The target is a bacterial rhodanese-related sulfurtransferase.

Target sequence: MVDLSMLDWLEEWYQGQCNGDWEHQYGIKIDTIDNPGWEVSIDLHGTRLYGRKFTDVRFQYDDEIDWFFVTIRDGTFNGVGGARNLSNIIGEFKKFVMDTQREIDQLDT

Starting nanobody, numbered sequentially along the chain: EVQLVESGGGLVQPGGSLTLSCAASGSISRFQALAWYRQAPGKKRELVAGILKSGMEIYMDSVKGRFTISRDNAKNSVYLQMNSLRAEDTAVYYCAAAKAVPAIPRGKPDYWGQGTLVTVSS

This is the structural model for those sequences.
């Protein structure tokens, strides 16, 4: 049994968006912030995720170390969180992708 | 030590626009987050909008698409552009700054302004 890491999943998703055009205008940015922590931006323009409903995720705000926040604004998925929460931010993106795919599959009747 | 001074509040008709300004007495580039909060009479102070050092913007749901936060590090200033104003937007608006990002959604920034009143008359 092969378990794919969250990073492997993100790489596969990114590759799936590459069509000779998208990857030249859009992309993924992952950066550190001086909090400390992580900031993630994923462009949704030109993907099946654009315009889909998303409920902001606000996790463990009372913990200055173990927290994260995820929102979508202007066609961009944005996550920010503490130093140990990069995979959780990407995990919320993965959930959004999977939920969107499930909705698309249900309409295919 | 940083002092924050809001300006630009006033009386405006529903559907109107208003720009709030916040001038800082020192450099704002050190803060991880800058924000606007508001407090209506008899209500808790609530986060309206935040802007992170990176430029990432955060809004409460009821103001998304109507309000825009911005900053100018060279002028040590933070702005809130408010469009399509409603009676429910009536409140005292406070500028705030935080050295840590989670302080903003917790409502516990490190520095507060004195507030500026916005009244949207029906």
């Amino acid at each position: 049994m092969v378990d794919l890491s969250m990073l492997d999943w993100l790489e596969e998703w990114y590759q799936g968006q590459c069509n000779g055009d998208w990857e030249h205008q859009y992309g993924i940015k992952i950066d550190t912030i001086d909090n400390p922590g992580w900031e993630v931006s994923i462009d949704l323009h030109g993907t099946r995720l654009y315009g889909r409903k998303f409920t902001d995720v606000r996790f463990q705000y009372d913990d200055e170390i173990d927290w994260f926040f995820v929102t979508i604004r202007d066609g961009t998925f944005n996550g920010v969180g503490g130093a140990r929460n990069l995979s959780n931010i990407i995990g919320e993106f993965k959930k959004f992708v999977m939920d969107t795919q499930r909705e698309i599959d249900q309409l295919d009747t | 030590e940083v002092q924050l001074v809001e300006s630009g509040g006033g009386l405006v008709q529903p559907g109107g626009s208003l720009t709030l300004s916040c001038a800082a007495s020192g450099s704002i580039s050190r803060f991880q987050a800058l924000a606007w909060y508001r407090q209506a009479p008899g209500k808790k102070r609530e986060l309206v909008a935040g802007i992170l050092k990176s430029g990432m913007e955060i809004y409460m749901d009821s103001v998304k698409g109507r309000f825009t936060i911005s900053r100018d590090n060279a002028k040590n200033s933070v702005y809130l552009q408010m469009n399509s104003l409603r009676a429910e937007d009536t409140a005292v608006y406070y500028c705030a700054a935080a050295k840590a990002v989670p302080a903003i959604p917790r409502g516990k920034p490190d520095y507060w302004g004195q507030g500026t009143l916005v009244t949207v008359s029906s």

All structures and binding effects here were predicted by computer, and none was measured in a lab.

The first mutant, Pro102Asn, was flagged as probably tighter than the starting design. In the binder's CDR3 loop, proline had simply rested against target Trp67. Asparagine kept that contact and added hydrogen bonds to the target's Asn35 and the backbone of its Glu64. Proline cannot donate such bonds, which may explain the gain, though new hydrogen bonds also appeared at binder Tyr59 and Lys64. This mutant became the running best.

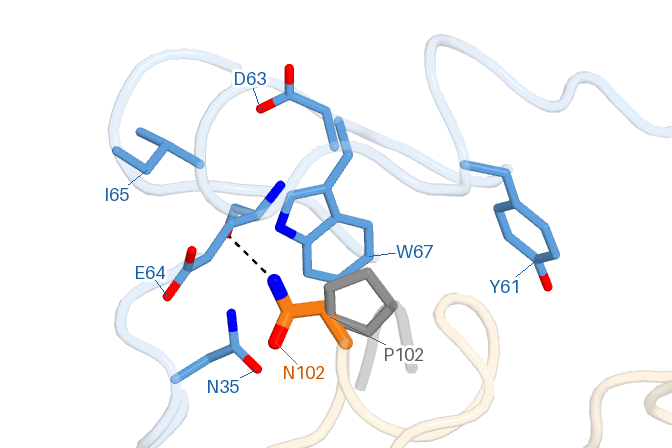
Pro102Asn, with the old side chain in gray, the new one in orange, and target residues including Asn35, Glu64 and Trp67 in blue. Each close-up shows one of several predicted models, with close polar atoms joined by dashes; some don't hold up in repeat predictions, and the text doesn't count them.

Basically, Leu52Phe pushed predicted binding downward. This CDR2 leucine sat against target Val80, and phenylalanine did the same without finding another partner. The ring may have fitted less comfortably, but the contacts gave no clear reason. Leucine stayed.

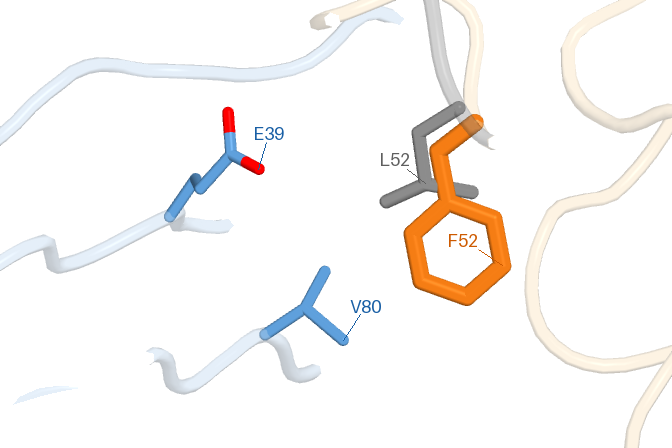
Leu52Phe beside target Glu39 and Val80.

So, Asn102Tyr versus the running best: the mutant was predicted to bind more weakly. Tyrosine lay against the target's Trp67 and Glu64 and hydrogen-bonded to the latter, but gave up the bonds to Asn35 and the Glu64 backbone. The extra aromatic surface seemed a poor trade for those links.

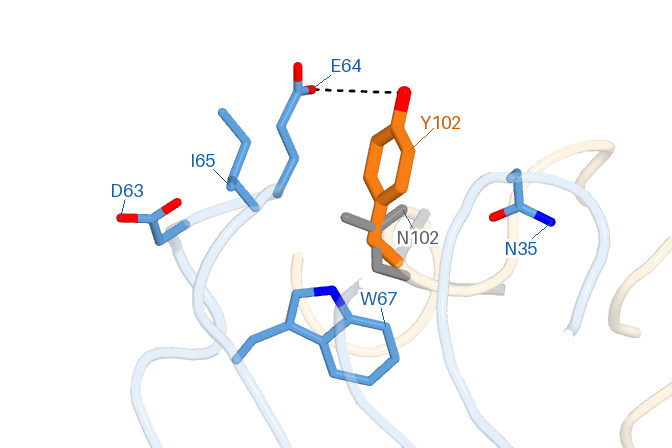
Asn102Tyr with target Asn35, Glu64 and Trp67.

The Met56Val mutant was expected to bind about as well as the running best. In CDR2, methionine had stretched across target Phe69, Asn78, Gly79 and Val80, while the shorter valine met Glu39 and Asn78. Methionine's reach was apparently not essential, but with nothing gained, the replacement was dropped.

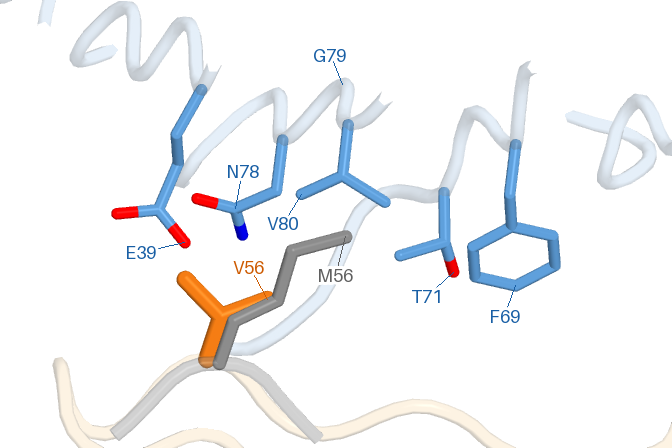
Met56Val among target Glu39, Phe69, Asn78, Gly79 and Val80.

Once Ala100Leu was made, the modelled interaction was strengthened. The small CDR3 alanine had only grazed target Asn35, whereas leucine was long enough to settle against it. Even a polar residue offers surface to pack against, and that closer fit seemed to outweigh the loss of a backbone hydrogen bond from binder Asn102 to the same residue. Leu100 joined Asn102 in the running best.

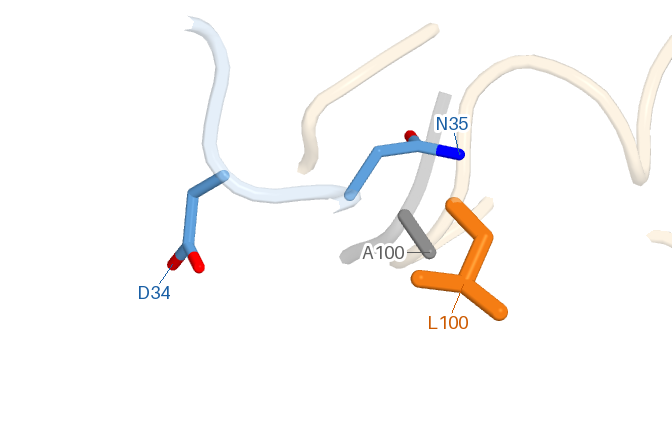
Ala100Leu next to target Asp34 and Asn35.

Asn102Gly was flagged in the predictions as probably looser than the running best. Asparagine had been touching target Trp67 and hydrogen-bonding to Asn35 and, in this design, the Asp63 backbone. Glycine, having no side chain, managed only a backbone bond to Asn35. Binder Leu52 and Met56 also came away from target Val80, and new contacts at binder Lys64 and Pro105 evidently did not compensate.

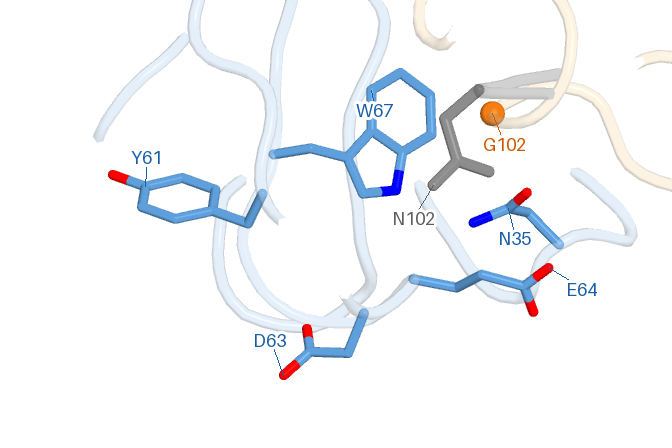
Asn102Gly near target Asn35, Asp63 and Trp67.

Asn102Tyr, now tried alongside Leu100, pushed predicted binding sharply downward. The mutant could not be placed on the target with any confidence, so there were no new contacts to set against asparagine's. The direction agreed with the earlier tyrosine result.

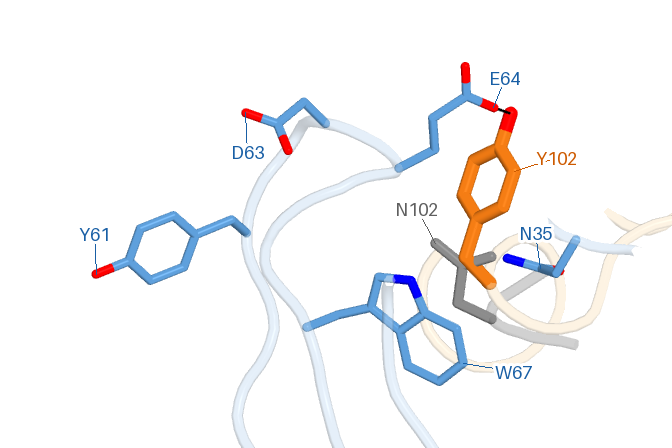
Asn102Tyr in the Leu100 design, with target Asn35, Asp63 and Trp67.

Set against the running best, Arg106Val was computed to bind far more weakly. The CDR3 arginine had lain along target Tyr61, Asp62 and Glu64, forming a salt bridge with Glu64. Short, uncharged valine made no lasting contact, and the whole binder shifted, bringing the backbone of its Ala103 and Ile104 to target Arg58. Arginine's length and charge plausibly helped seat the binder against this acidic loop, though this replacement could not separate the two.

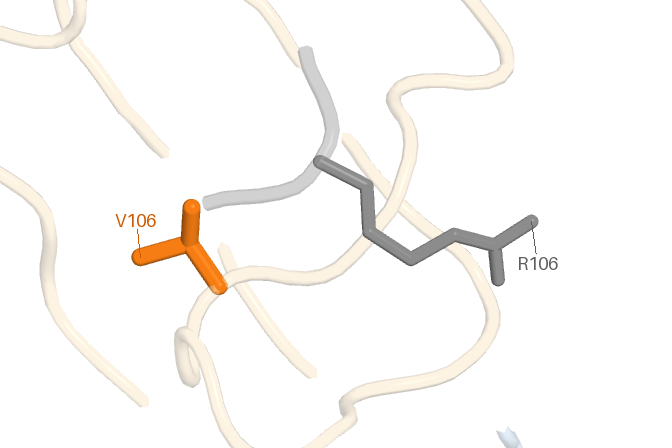
Arg106Val, with the old binder laid onto the new pose and no target residue close enough to draw.

The Pro105Met mutant was predicted to bind more avidly than the running best. Proline at this CDR3 position had touched only target Tyr61, while methionine reached Trp67 and Phe69 as well. A flexible, sulfur-bearing side chain suits a cluster of aromatic rings, which probably accounted for the gain. Binder Arg106 lost its salt bridge to target Glu64 along the way, suggesting that this charge pair was dispensable. Met105 was carried forward.

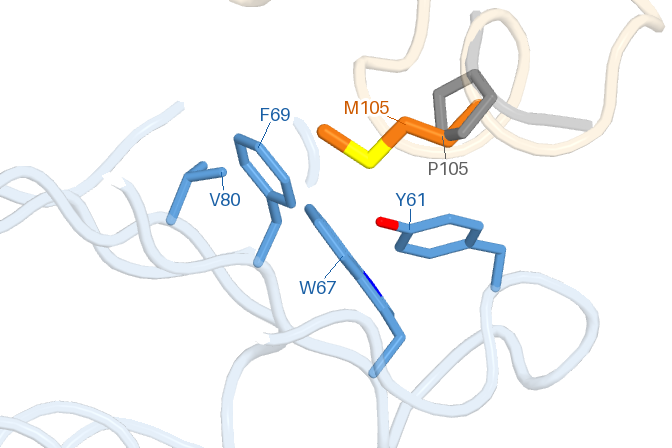
Pro105Met with target Tyr61, Trp67, Phe69 and Val80.

Once Val101Gln was made, the computed interaction was undermined. This CDR3 valine had nestled against target Trp67 and Val80. Glutamine kept the backbone hydrogen bond to target Asn35 but left those hydrophobic partners for Ile33, and the hydrogen bonds of neighbouring binder Asn102 were rearranged. A longer, polar side chain appeared ill suited to this greasy spot.

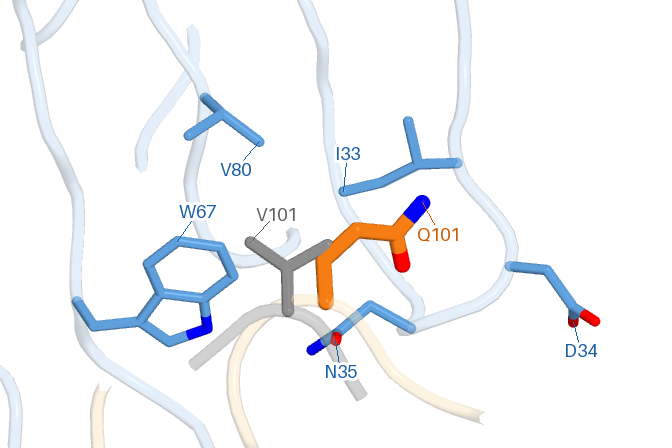
Val101Gln among target Ile33, Asn35, Trp67 and Val80.

Val101Tyr was flagged as probably far looser than the running best, going by the prediction. Tyrosine retained valine's backbone bond to target Asn35 and its contacts with Trp67 and Val80, and binder Arg106 even regained its salt bridge. The contacts therefore did not explain the drop. One possibility is that the large ring fitted poorly in a space suited to valine.

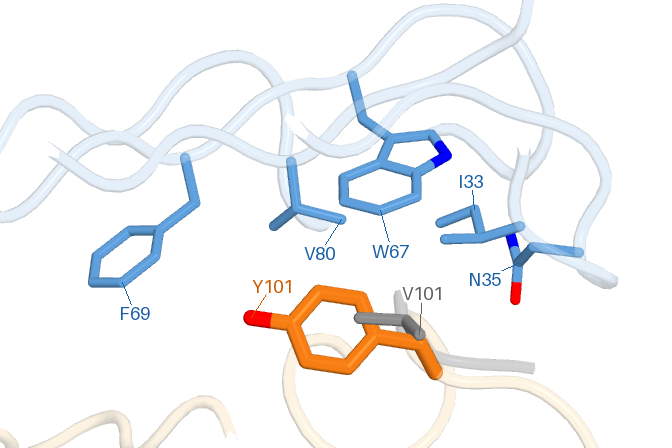
Val101Tyr beside target Asn35, Trp67, Phe69 and Val80.

Basically, Lys99His moved predicted binding nowhere. Lysine and histidine alike only brushed target Asp34, so this CDR3 position seemed too peripheral for its charge or shape to matter much. Lysine was kept.

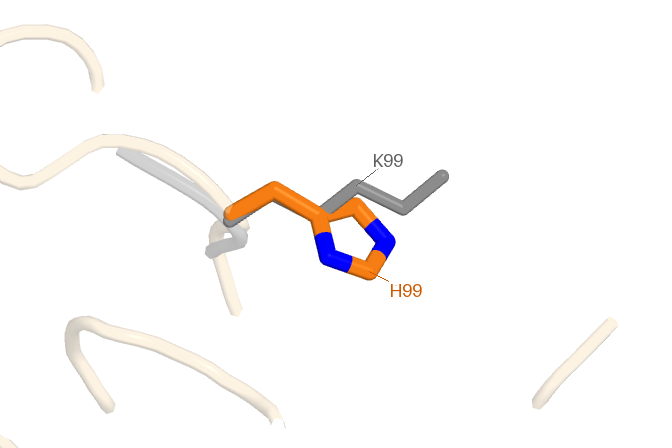
Lys99His, with no target residue near enough to be drawn.

So, Leu100Phe versus the running best: the two were predicted to bind about the same. Phenylalanine leaned on target Asn35 just as leucine had. Elsewhere, binder Met105 gained a backbone hydrogen bond to target Gln60, while some packing against target Tyr61 and Asp62 was lost. Once the side chain could reach Asn35, further bulk apparently added nothing, and leucine remained.

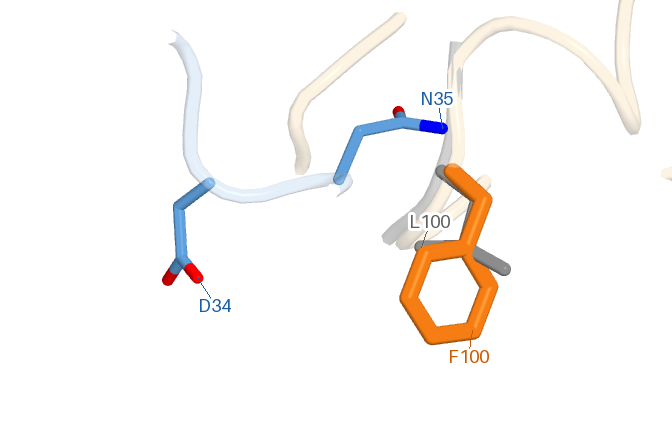
Leu100Phe next to target Asp34 and Asn35.

The Asn102Gly mutant, this time with Met105 present, was expected to bind much less avidly than the running best. Here asparagine had hydrogen-bonded to the target's Asn35 and Tyr61 backbone while resting on Trp67. Glycine hardly reached Asn35 or Trp67, and binder Val101 slipped off target Val80. Besides removing those bonds, glycine may have left CDR3 more flexible.

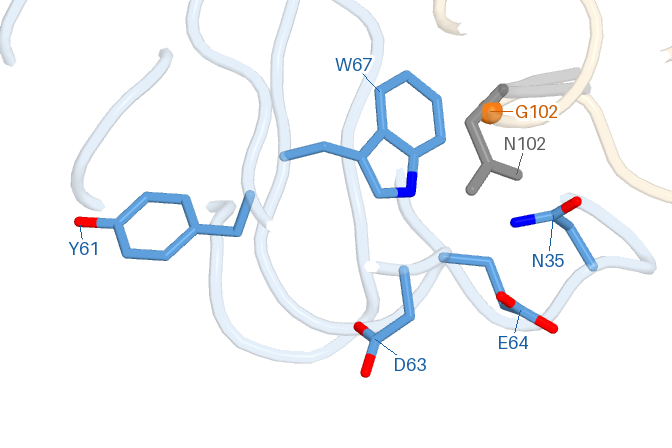
Asn102Gly in the Met105 design, with target Asn35, Tyr61 and Trp67.

With Asn102Ser in place, the modelled interaction was weakened. Serine reproduced much of what asparagine did, hydrogen-bonding to target Asn35 and touching Trp67, but it missed the Tyr61 backbone. It was probably too short to span both target loops.

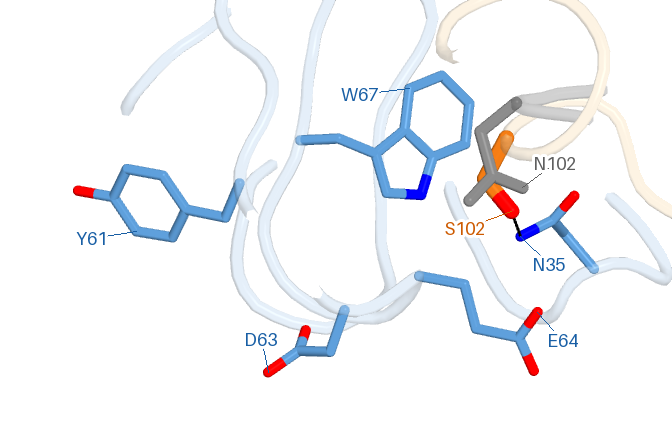
Asn102Ser near target Asn35, Tyr61 and Trp67.

Asn102Phe came out of the prediction as probably looser than the running best. The ring spread over the target from Tyr61 through Glu64 and onto Trp67, and its backbone bonded to Asn35. Yet a phenyl side chain cannot make asparagine's hydrogen bonds, and binder Val101 lost touch with target Val80. Broader contact did not seem to substitute for well-placed polar links.

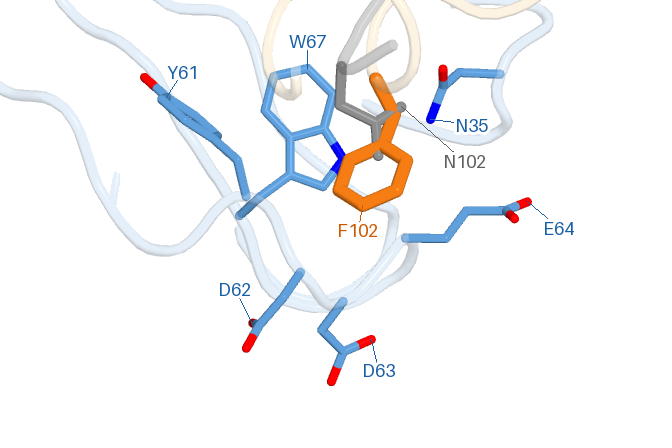
Asn102Phe with target Asn35, Tyr61, Asp62, Asp63, Glu64 and Trp67.

The best design overall was Ala100Leu + Pro102Asn + Pro105Met, with all three replacements in CDR3. It was predicted to bind far better than the start, although its modelled interface carried only moderate confidence.

Final sequence: EVQLVESGGGLVQPGGSLTLSCAASGSISRFQALAWYRQAPGKKRELVAGILKSGMEIYMDSVKGRFTISRDNAKNSVYLQMNSLRAEDTAVYYCAAAKLVNAIMRGKPDYWGQGTLVTVSS

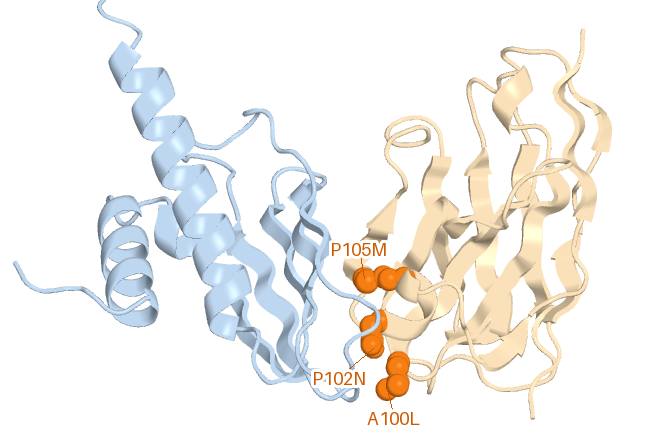
The whole final complex, with the target in pale blue, the binder in pale orange, and the side chains of Leu100, Asn102 and Met105 as orange spheres.

For this target, the predictions favored a CDR3 that combined precise hydrogen bonding with well-sized hydrophobic side chains. Binder position 102 did best with asparagine, the only residue tried that hydrogen-bonded both to target Asn35 and to the backbone of the loop from Tyr61 to Glu64. Position 105 favored a long, flexible methionine against the target's Tyr61, Trp67 and Phe69, and position 101 a compact valine against its Trp67 and Val80. Position 100 benefited from enough bulk to reach target Asn35, with leucine and phenylalanine about equal. Arginine at 106 appeared to steady the pose, and still held target Tyr61 and Asp62 without its salt bridge.

CDR2 supplied much of the remaining interface. Binder Leu52, Met56 and Ile58 covered the target strands around Val80 and Phe69, with valine tolerated at 56. Binder Ser54, Glu57 and framework Lys64 paired with target Glu39, Arg73 and Asp56 respectively, though their importance went untested. The predictions argued against aromatic rings at binder positions 52, 101 and 102, glutamine at 101, proline, glycine or serine at 102, and cutting Arg106 back to valine.